Reading a nanobody interface on a fimbrial protein

The target, a fimbrial protein from Enterobacterales: MTVSFGQVQQGLIDGVSYKRTPIDYRLACTSVATNALKMSLSWSAVTFNGLSAIQTNRTNLGIAIYQDATRLSNGDSLNFNLLGAHPALYAVPVKPTGTMLSDAGAFSGAMTMTLNYQ

The starting binder, a nanobody of 122 residues: QVQLQESGGGLVQAGGSLRLSCAASGTIYSILSMGWYRQAPGKERELVAGILSDGSPVYADSVKGRFTISRDNAKNTVYLQMNSLKPEDTAVYYCAVTVRLSPGGRTKEKYWGQGTQVTVSS

Folding the sequences together gives this model.
Amino acid sequence: MTVSFGQVQQGLIDGVSYKRTPIDYRLACTSVATNALKMSLSWSAVTFNGLSAIQTNRTNLGIAIYQDATRLSNGDSLNFNLLGAHPALYAVPVKPTGTMLSDAGAFSGAMTMTLNYQ
Amino acid sequence: QVQLQESGGGLVQAGGSLRLSCAASGTIYSILSMGWYRQAPGKERELVAGILSDGSPVYADSVKGRFTISRDNAKNTVYLQMNSLKPEDTAVYYCAVTVRLSPGGRTKEKYWGQGTQVTVSS
């Protein structure tokens, strides 16, 4: 699955709301023993402003991951019920406060999502 | 368990204002975020405004500049001031909190209120 930010203007990167993009994952579960599930999220991390972000191929440019308003860290888990509301995840570009990115160019990062029973 | 008590909804004319409040109670180890969500008929529930772990607010684009979220940490209460209301703001508004389940743990869980109706007439 791929999430795209489109064109990103570095002066607007705030790590909070600029280019806050839904991660529209789909869960296709069959033969589950219980609907009480745990979603675990992991990535190759950098720390910007004291918070975990997905490392990209660009120095000083990362991707913050949120469940709604909650900033997530590498290795966090989210309890949910398969038949209820699934975690609403968002990706947001982030850079260290006061940093100017020296080059224009494409950037990308990756996150692994794992489902387990609670 | 965590209980959420919402209040402040109702019927208002376009351009008017409402203030929603939501108090969280029960067994709470750590509140990581609080927020307001809404669901209009035939639509999915969406985040309207939230207070992030660092205290910073976040808003849906459709409400920026019109809505203000605030929190009273001593009372575990979150508020949503809604100004310049439009008919498209009509929805059931839900309060939600995300909590950490255990000390030092990485597992989070979200709890929801029962919802309060906001109706904006043209």

The site centres on the target's stretch from Tyr66 to Asn79, where a loop running from Asp68 to Asn74 joins two strands, with Val16, Arg20 and Lys38 nearby. At the start, the binder's CDR1, CDR2 and framework meet the loop, while CDR3 lies along the strand that follows it and pairs with its backbone. Residues are numbered sequentially along each chain, without an antibody numbering scheme.

Every structure and every gain or loss in binding described here is computed, and none has been measured. Each mutant is made from the working design, the best so far, and compared with it.

1. What happens with aspartate in place of Ser33? This CDR1 serine rests against the target's Thr70 and hydrogen-bonds to it. The mutant comes out ahead in the prediction and becomes the working design. Asp33 keeps the same contact and the hydrogen bond. A carboxylate may be a better acceptor for the threonine hydroxyl, but no new contact appears to explain the gain.

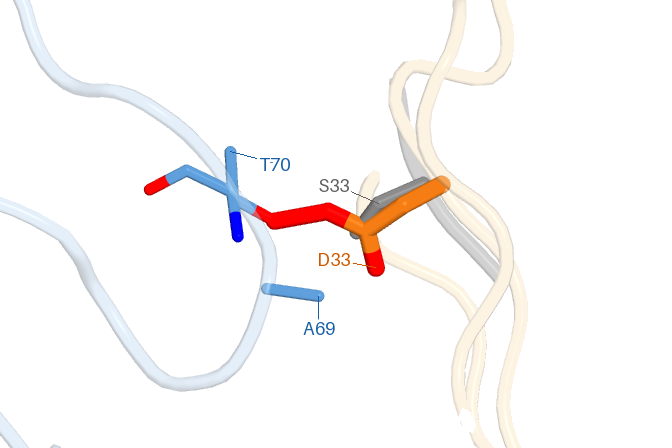
Aspartate in place of Ser33 beside the target's Ala69 and Thr70, with the old side chain gray, the new one orange and target residues blue. The close-ups each come from a single predicted structure, whose polar contacts are dashed; a bond that most other predictions lack is treated as absent in the text.

2. How does the binder fare with asparagine in place of Asp33 and arginine in place of Lys110? Asp33 hydrogen-bonds to the target's Thr70, and Lys110, in CDR3, forms a salt bridge with the target's Asp68. The pair ranks far lower and is set aside. The mutant cannot be placed reliably on the target, so there are no new contacts to read. Both changes look conservative, yet one removes a charge and the other reshapes one, and either could be responsible.

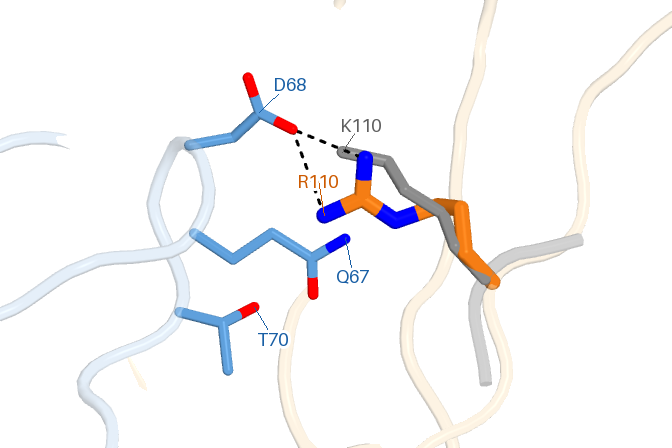
Arginine in place of Lys110, with the target's Gln67, Asp68 and Thr70.

3. What about tyrosine in place of Glu109? This CDR3 glutamate lies against the target's Asn79 and makes a hydrogen bond with it. The change is expected to hurt badly, and Glu109 stays. No trustworthy arrangement of the complex emerges. This version of the binder may depend on the bond to Asn79 or have trouble accommodating a ring, but there are no contacts to settle the matter.

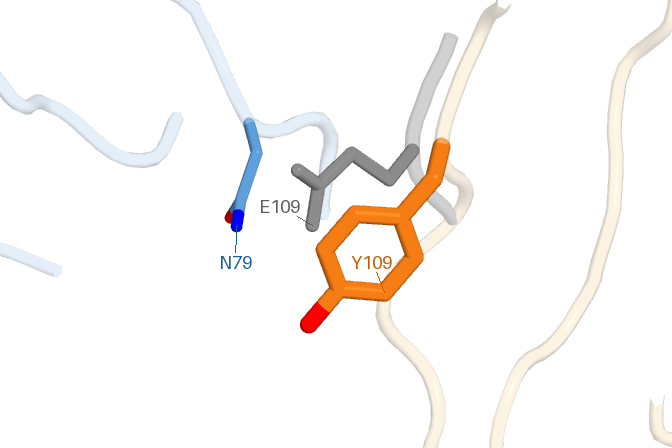
Tyrosine in place of Glu109, next to the target's Asn79.

4. What follows from phenylalanine in place of Leu52 and leucine in place of Glu109? In the working design, Leu52 of CDR2 touches the target's Ala69, while Glu109 bonds to the target's Asn79. This mutant falls far behind in the prediction and is dropped. Its position on the target is again uncertain. It shares the loss of Glu109 with the previous mutant, but the larger ring at 52 could also contribute.

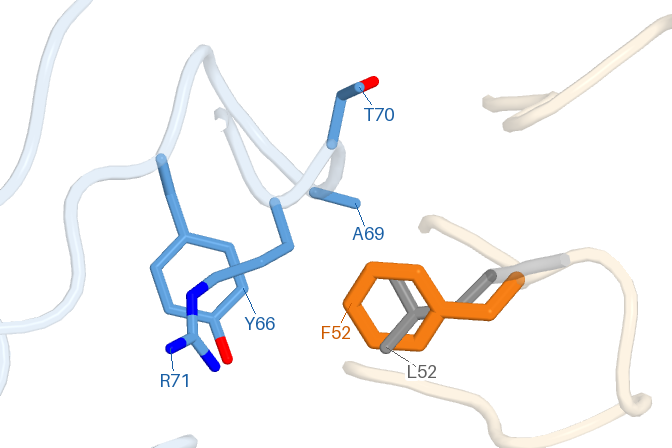
Phenylalanine in place of Leu52, with the mutant laid onto the earlier design's pose near the target's Tyr66, Ala69, Thr70 and Arg71.

5. Where do serine in place of Asp33 and asparagine in place of Leu52 take the design? Asp33 holds the hydrogen bond to the target's Thr70, and Leu52 makes a nonpolar contact with the target's Ala69. The mutant ranks higher, and both changes are carried forward. Ser33 bonds to Thr70 and also touches Ala69, while Asn52 hydrogen-bonds to the backbone of the target's Arg71. The binder's Leu47, Ser56 and Val58 pick up contacts with the target's Asp68, Val16 and Arg20 respectively, though its Thr98 loses a bond to Thr70. Since serine restores the original residue, this design differs from the start only at 52. That points to Asn52 as the useful change, probably because its amide satisfies an exposed backbone group that leucine cannot.

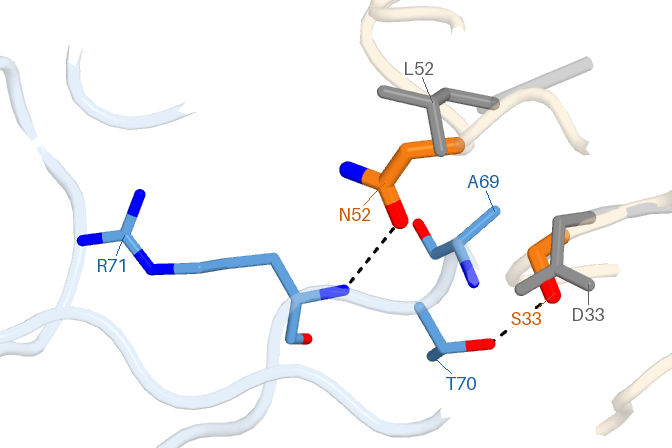
Serine in place of Asp33 and asparagine in place of Leu52, with the target's Ala69, Thr70 and Arg71.

6. What is the effect of aspartate in place of Glu109 and histidine in place of Lys110? The glutamate bonds to the target's Asn79, and the lysine pairs with the target's Asp68. The prediction comes out about level, so the working design stands. Asp109 only grazes Asn79, His110 finds no lasting partner, and the binder's Lys108 loses its backbone bond to Asn79. The contacts do not explain why these losses cost so little, but the result suggests that neither original side chain is essential in this design.

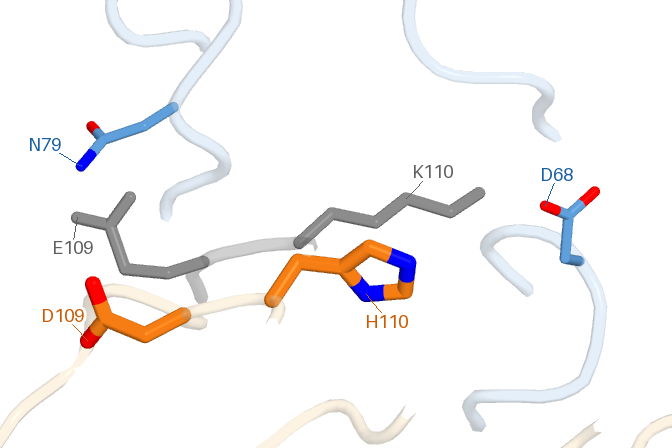
Aspartate in place of Glu109 and histidine in place of Lys110, with the target's Asp68 and Asn79.

7. What does tyrosine in place of Glu109 do in the design carrying Ser33 and Asn52? Glu109 still touches the target's Asn79 and hydrogen-bonds to it. Here the change is expected to help, and Tyr109 joins the working design. The ring hardly reaches Asn79, the binder's Lys108 loses its backbone bond there, and the binder's Tyr37 rests less closely on the target's Asp68. Nothing in these contacts accounts for the gain. The same change fared very poorly alongside Asp33 and Leu52, so its value depends on the rest of the binder. Perhaps a better anchored CDR2 makes the bond to Asn79 dispensable.

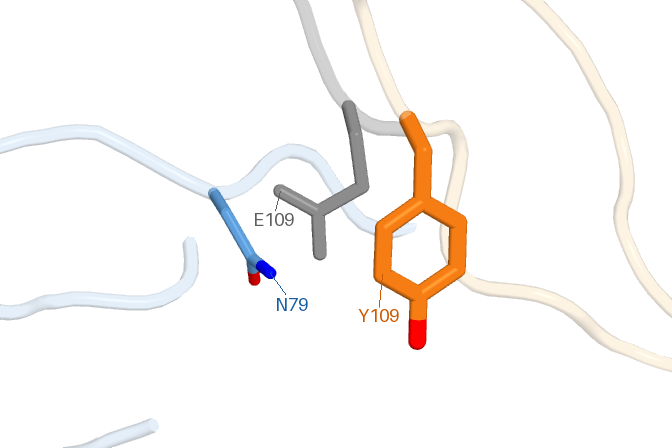
Tyrosine in place of Glu109, shown with the target's Asn79.

8. How do valine in place of Asn52 and glutamine in place of Arg106 play out? Asn52 lies against the target's Arg71 and bonds to its backbone. Arg106, in CDR3, touches the target's Gly75 and pairs backbone to backbone with the target's Ser77. The mutant ranks much lower and is not kept. It has no dependable placement on the target. Valine cannot make a side-chain hydrogen bond, which is a plausible cause, though the glutamine may share the blame.

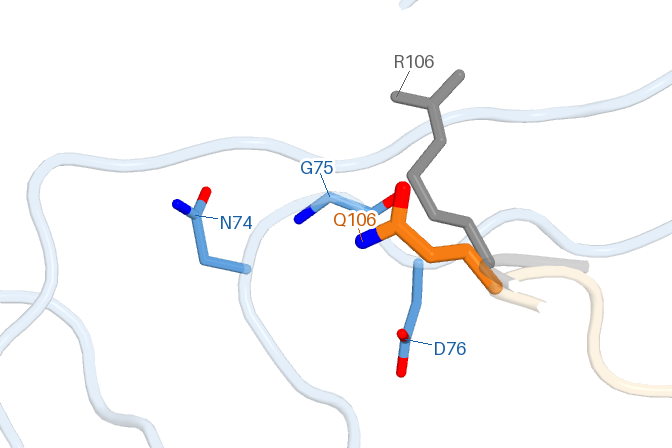
Glutamine in place of Arg106, with the target's Asn74, Gly75 and Asp76.

9. What comes of threonine in place of Val58? This CDR2 valine touches the target's Arg20 and Ala69. The two designs rank about the same, and Val58 is retained. Thr58 keeps Ala69 but lets go of Arg20. Meanwhile, the binder's Tyr37 settles back against the target's Asp68, and its Ser33 slips off Ala69. Threonine has nearly the shape of valine, which probably explains the even trade.

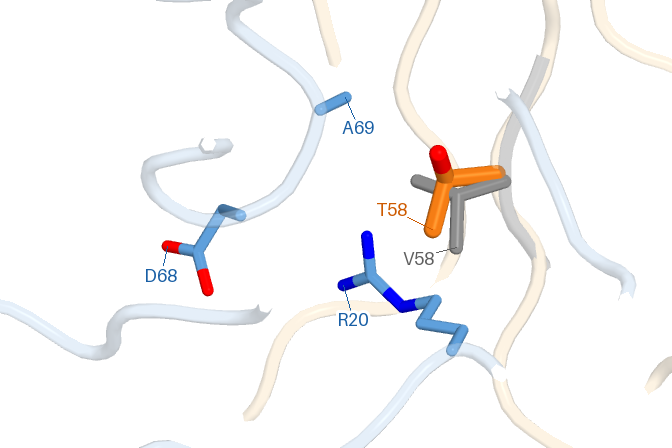
Threonine in place of Val58, with the target's Arg20, Asp68 and Ala69.

10. What happens with arginine in place of Asn52 and leucine in place of Ser56? Asn52 bonds to the backbone of the target's Arg71, and Ser56, also in CDR2, touches the target's Val16. These changes are expected to hurt a great deal, and neither is adopted. Leu56 still meets Val16, and the binder's Tyr37 gains contact with the target's Asp68. Arg52 lies against the target's Tyr66 and hydrogen-bonds to it, but gives up the backbone bond and brings a positive charge close to Arg71. That loss and the repulsion are the likely reasons, although the leucine is not tested alone.

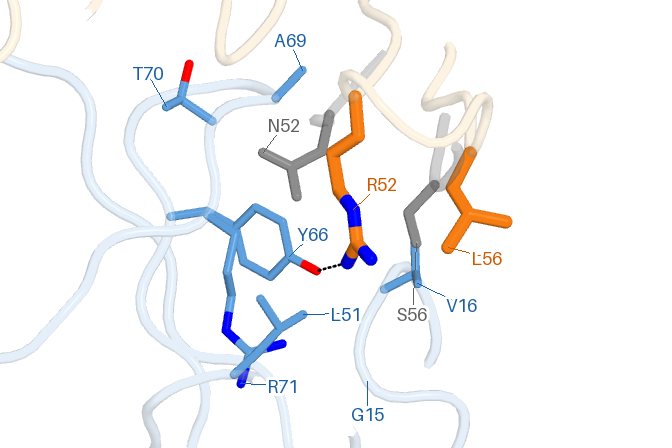
Arginine in place of Asn52 and leucine in place of Ser56, with target residues including Val16, Tyr66 and Arg71.

11. What about leucine in place of Gly50 and glycine in place of Asn52? Gly50, in CDR2, only brushes the target's Ala69, while Asn52 holds the backbone of the target's Arg71. The prediction puts this mutant far behind, and the working design is unchanged. The complex is too uncertain to show contacts. Glycine removes the bonding amide, and leucine adds bulk where there may be little room, so either change could unseat CDR2.

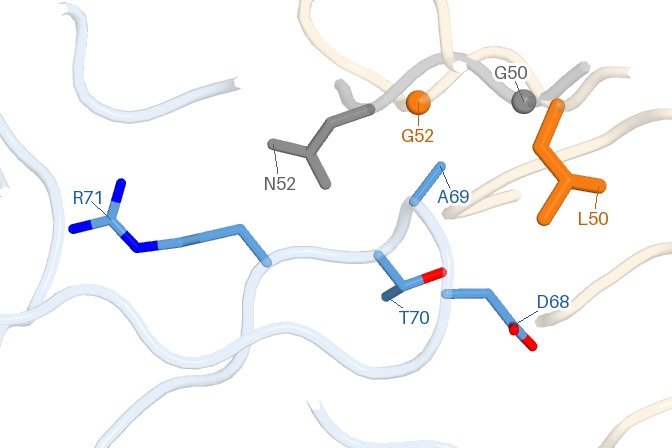
Glycine in place of Asn52 and leucine in place of Gly50, with the target's Asp68, Ala69, Thr70 and Arg71.

12. How does the design respond to glutamine in place of Ile51 and glycine in place of Arg106? Ile51, in CDR2, has only a faint contact with the target's Ala69. Arg106 touches the target's Gly75 and pairs with the backbone of the target's Ser77. The mutant ranks far lower and is discarded. No clear binding arrangement is found. Position 51 usually faces into a nanobody's core, where a polar residue sits poorly, and glycine could loosen the CDR3 strand. The two effects cannot be separated here.

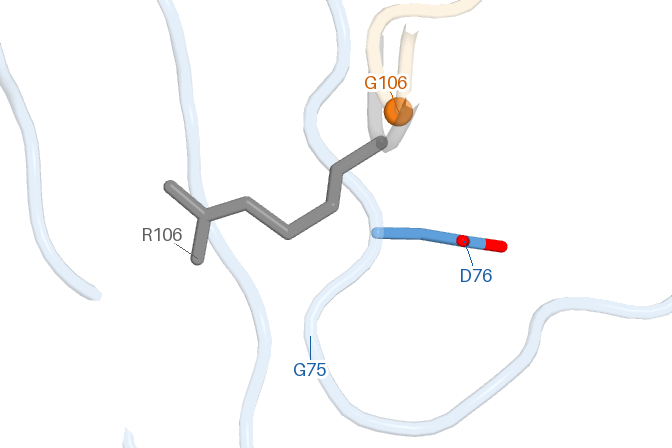
Glycine in place of Arg106, with the target's Gly75 and Asp76.

13. What do leucine in place of Ile51 and serine in place of Asn52 bring? Ile51 sits at the fringe of the target's Ala69, and Asn52 bonds to the backbone of the target's Arg71. The pair comes out far behind in the prediction, so both old residues stay. Leu51 and Ser52 each just skim Ala69, the bond to Arg71 is gone, and the binder's Val58 loses its contact with Ala69. Serine is polar but probably too short to do asparagine's job, though the leucine may also shift the loop.

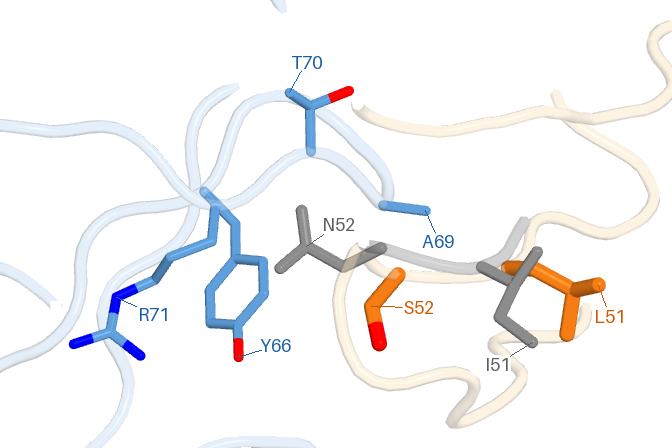
Serine in place of Asn52 and leucine in place of Ile51, with the target's Tyr66, Ala69, Thr70 and Arg71.

14. What is the result of glutamine in place of Ser33 and isoleucine in place of Pro57? Ser33 fits against the target's Ala69 and Thr70 and bonds to the latter, whereas Pro57, in CDR2, scarcely meets the target's Val16. A large loss is predicted, and the mutant is left behind. Its placement is unreliable. Glutamine may be too long for a spot that has accepted serine and aspartate, or losing the proline may relax the shape of CDR2.

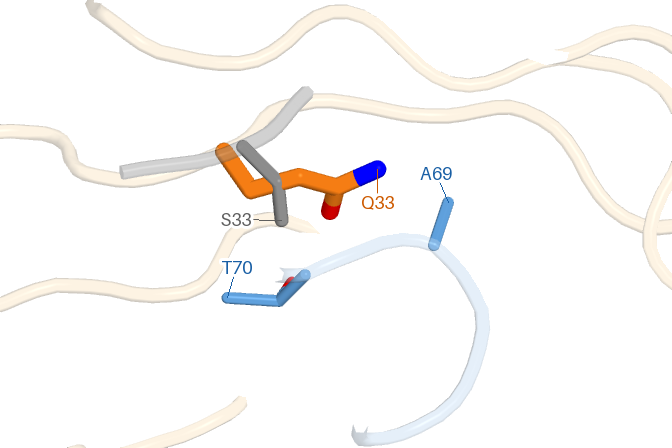
Glutamine in place of Ser33, with the target's Ala69 and Thr70.

15. How do histidine in place of Arg106 and leucine in place of Lys108 compare? Arg106 touches the target's Gly75. Lys108 lies against the target's Asp76 and Leu78 and forms a salt bridge with Asp76, and both binder residues pair with the backbone of the target's Ser77. The mutant comes out ahead in the prediction and becomes the working design. The backbone pairing survives, and His106 adds a hydrogen bond to the backbone of Gly75. Leu108 keeps the contacts with Asp76 and Leu78, while the binder's Arg100 takes over the salt bridge. Leucine plausibly makes a better neighbour for Leu78 while Asp76 stays paired, but the credit belongs to the two changes together.

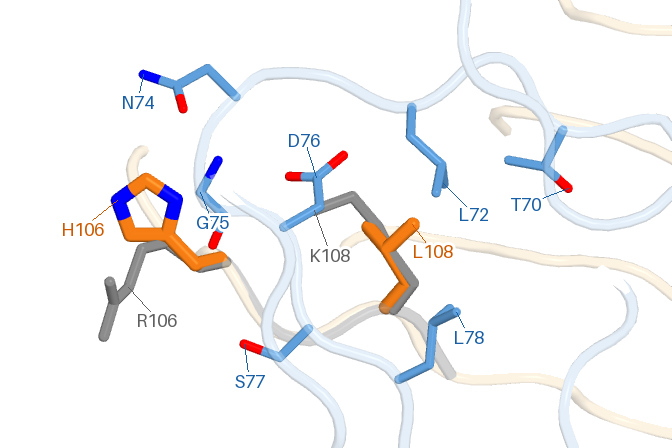
Leucine in place of Lys108 and histidine in place of Arg106, with target residues including Gly75, Asp76, Ser77 and Leu78.

16. What does proline in place of Val58 do? The valine rests on the target's Arg20 and Ala69. This mutant ranks lower, and valine remains. Pro58 touches the target's Ser17 and Arg20, and its neighbours rearrange. The binder's Asn52 leaves the target's Arg71 to bond with the backbone of Ala69, and its Ser56 loses the target's Val16. New contacts from the binder's Pro57 to Ala69 and from its Thr98 to the target's Thr70 evidently do not compensate. Proline's constrained backbone probably shifts CDR2 in a way that threonine does not.

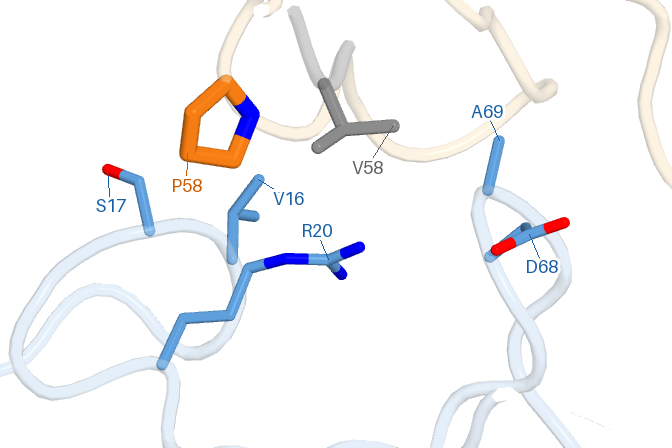
Proline in place of Val58, with the target's Val16, Ser17, Arg20, Asp68 and Ala69.

17. What happens with tyrosine in place of Val58 and tryptophan in place of Leu108? Val58 touches the target's Arg20 and Ala69, while Leu108 lies on the target's Asp76 and Leu78 and pairs with the backbone of Ser77. The changes are expected to hurt considerably and are not kept. Trp108 retains those contacts, bonds to Asp76 and spreads over the target's Gln67, Thr70, Arg71 and Leu72, and the binder's Lys110 gains a bond to Gln67. But Tyr58 and the binder's Ser33 lose Ala69, its Leu32 loses Thr70, and its His106 loses the bond to the target's Gly75. One or both rings may wedge the surfaces apart, so that broader contact in one place costs the fit elsewhere.

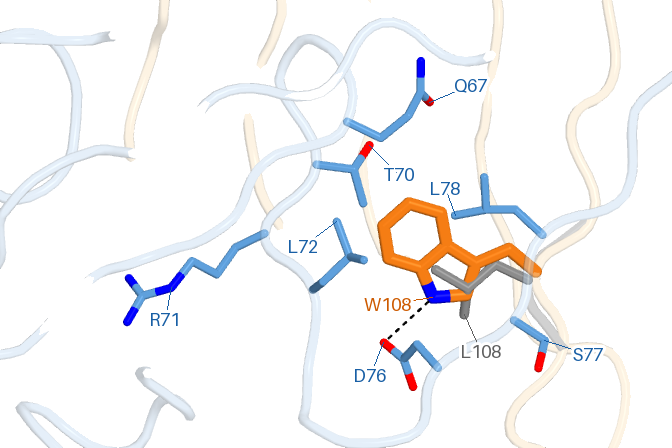
Tryptophan in place of Leu108, with target residues including Gln67, Thr70, Leu72, Asp76 and Leu78.

18. What about valine in place of Ile51? The isoleucine makes only glancing contact with the target's Ala69. The prediction is essentially unchanged, and Ile51 stays. Val51 is just as marginal to the interface. A slightly smaller branched, nonpolar side chain probably supports CDR2 equally well.

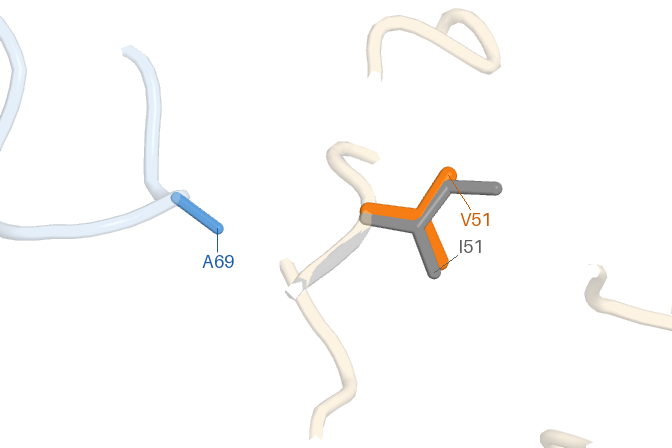
Valine in place of Ile51, near the target's Ala69.

The best design overall is the fifteenth mutant: QVQLQESGGGLVQAGGSLRLSCAASGTIYSILSMGWYRQAPGKERELVAGINSDGSPVYADSVKGRFTISRDNAKNTVYLQMNSLKPEDTAVYYCAVTVRLSPGGHTLYKYWGQGTQVTVSS

It differs from the start by asparagine in place of Leu52, histidine in place of Arg106, leucine in place of Lys108 and tyrosine in place of Glu109. It ranks far higher than the start in predicted binding, and its interface is modelled with confidence.

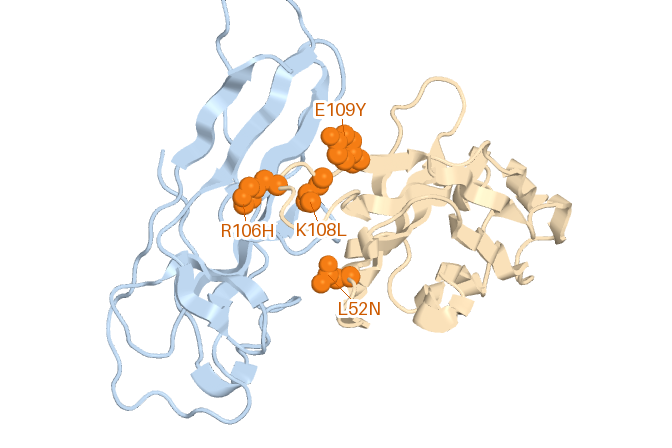
The whole final complex, with the target pale blue, the binder pale orange and the side chains that differ from the start as orange spheres.

What, then, does this target want from a binder? On its loop, the predictions favor short polar side chains: serine or aspartate at binder position 33 for the target's Thr70, and asparagine at 52 for the backbone of the target's Arg71. Every mutant that replaces Asn52 ranks far lower, though each carries a second change. Position 58 suits a compact branched residue, valine or threonine, near the target's Ala69, and 51 suits isoleucine or valine. The binder's Tyr37, Leu47 and Lys110 surround the target's Asp68, although the lysine's salt bridge appears dispensable in at least one design.

Along the strand, the predictions favor keeping CDR3 paired with the backbone of the target's Ser77. Histidine at 106 and leucine at 108 work together there, facing the target's Gly75 and Leu78, while the binder's Arg100 answers the charge of Asp76. Tyrosine at 109 is favored only in the design with Ser33 and Asn52. The predictions argue against proline at 58, against large rings at 58 and 108 together, and, more tentatively, against a positive charge beside the target's Arg71.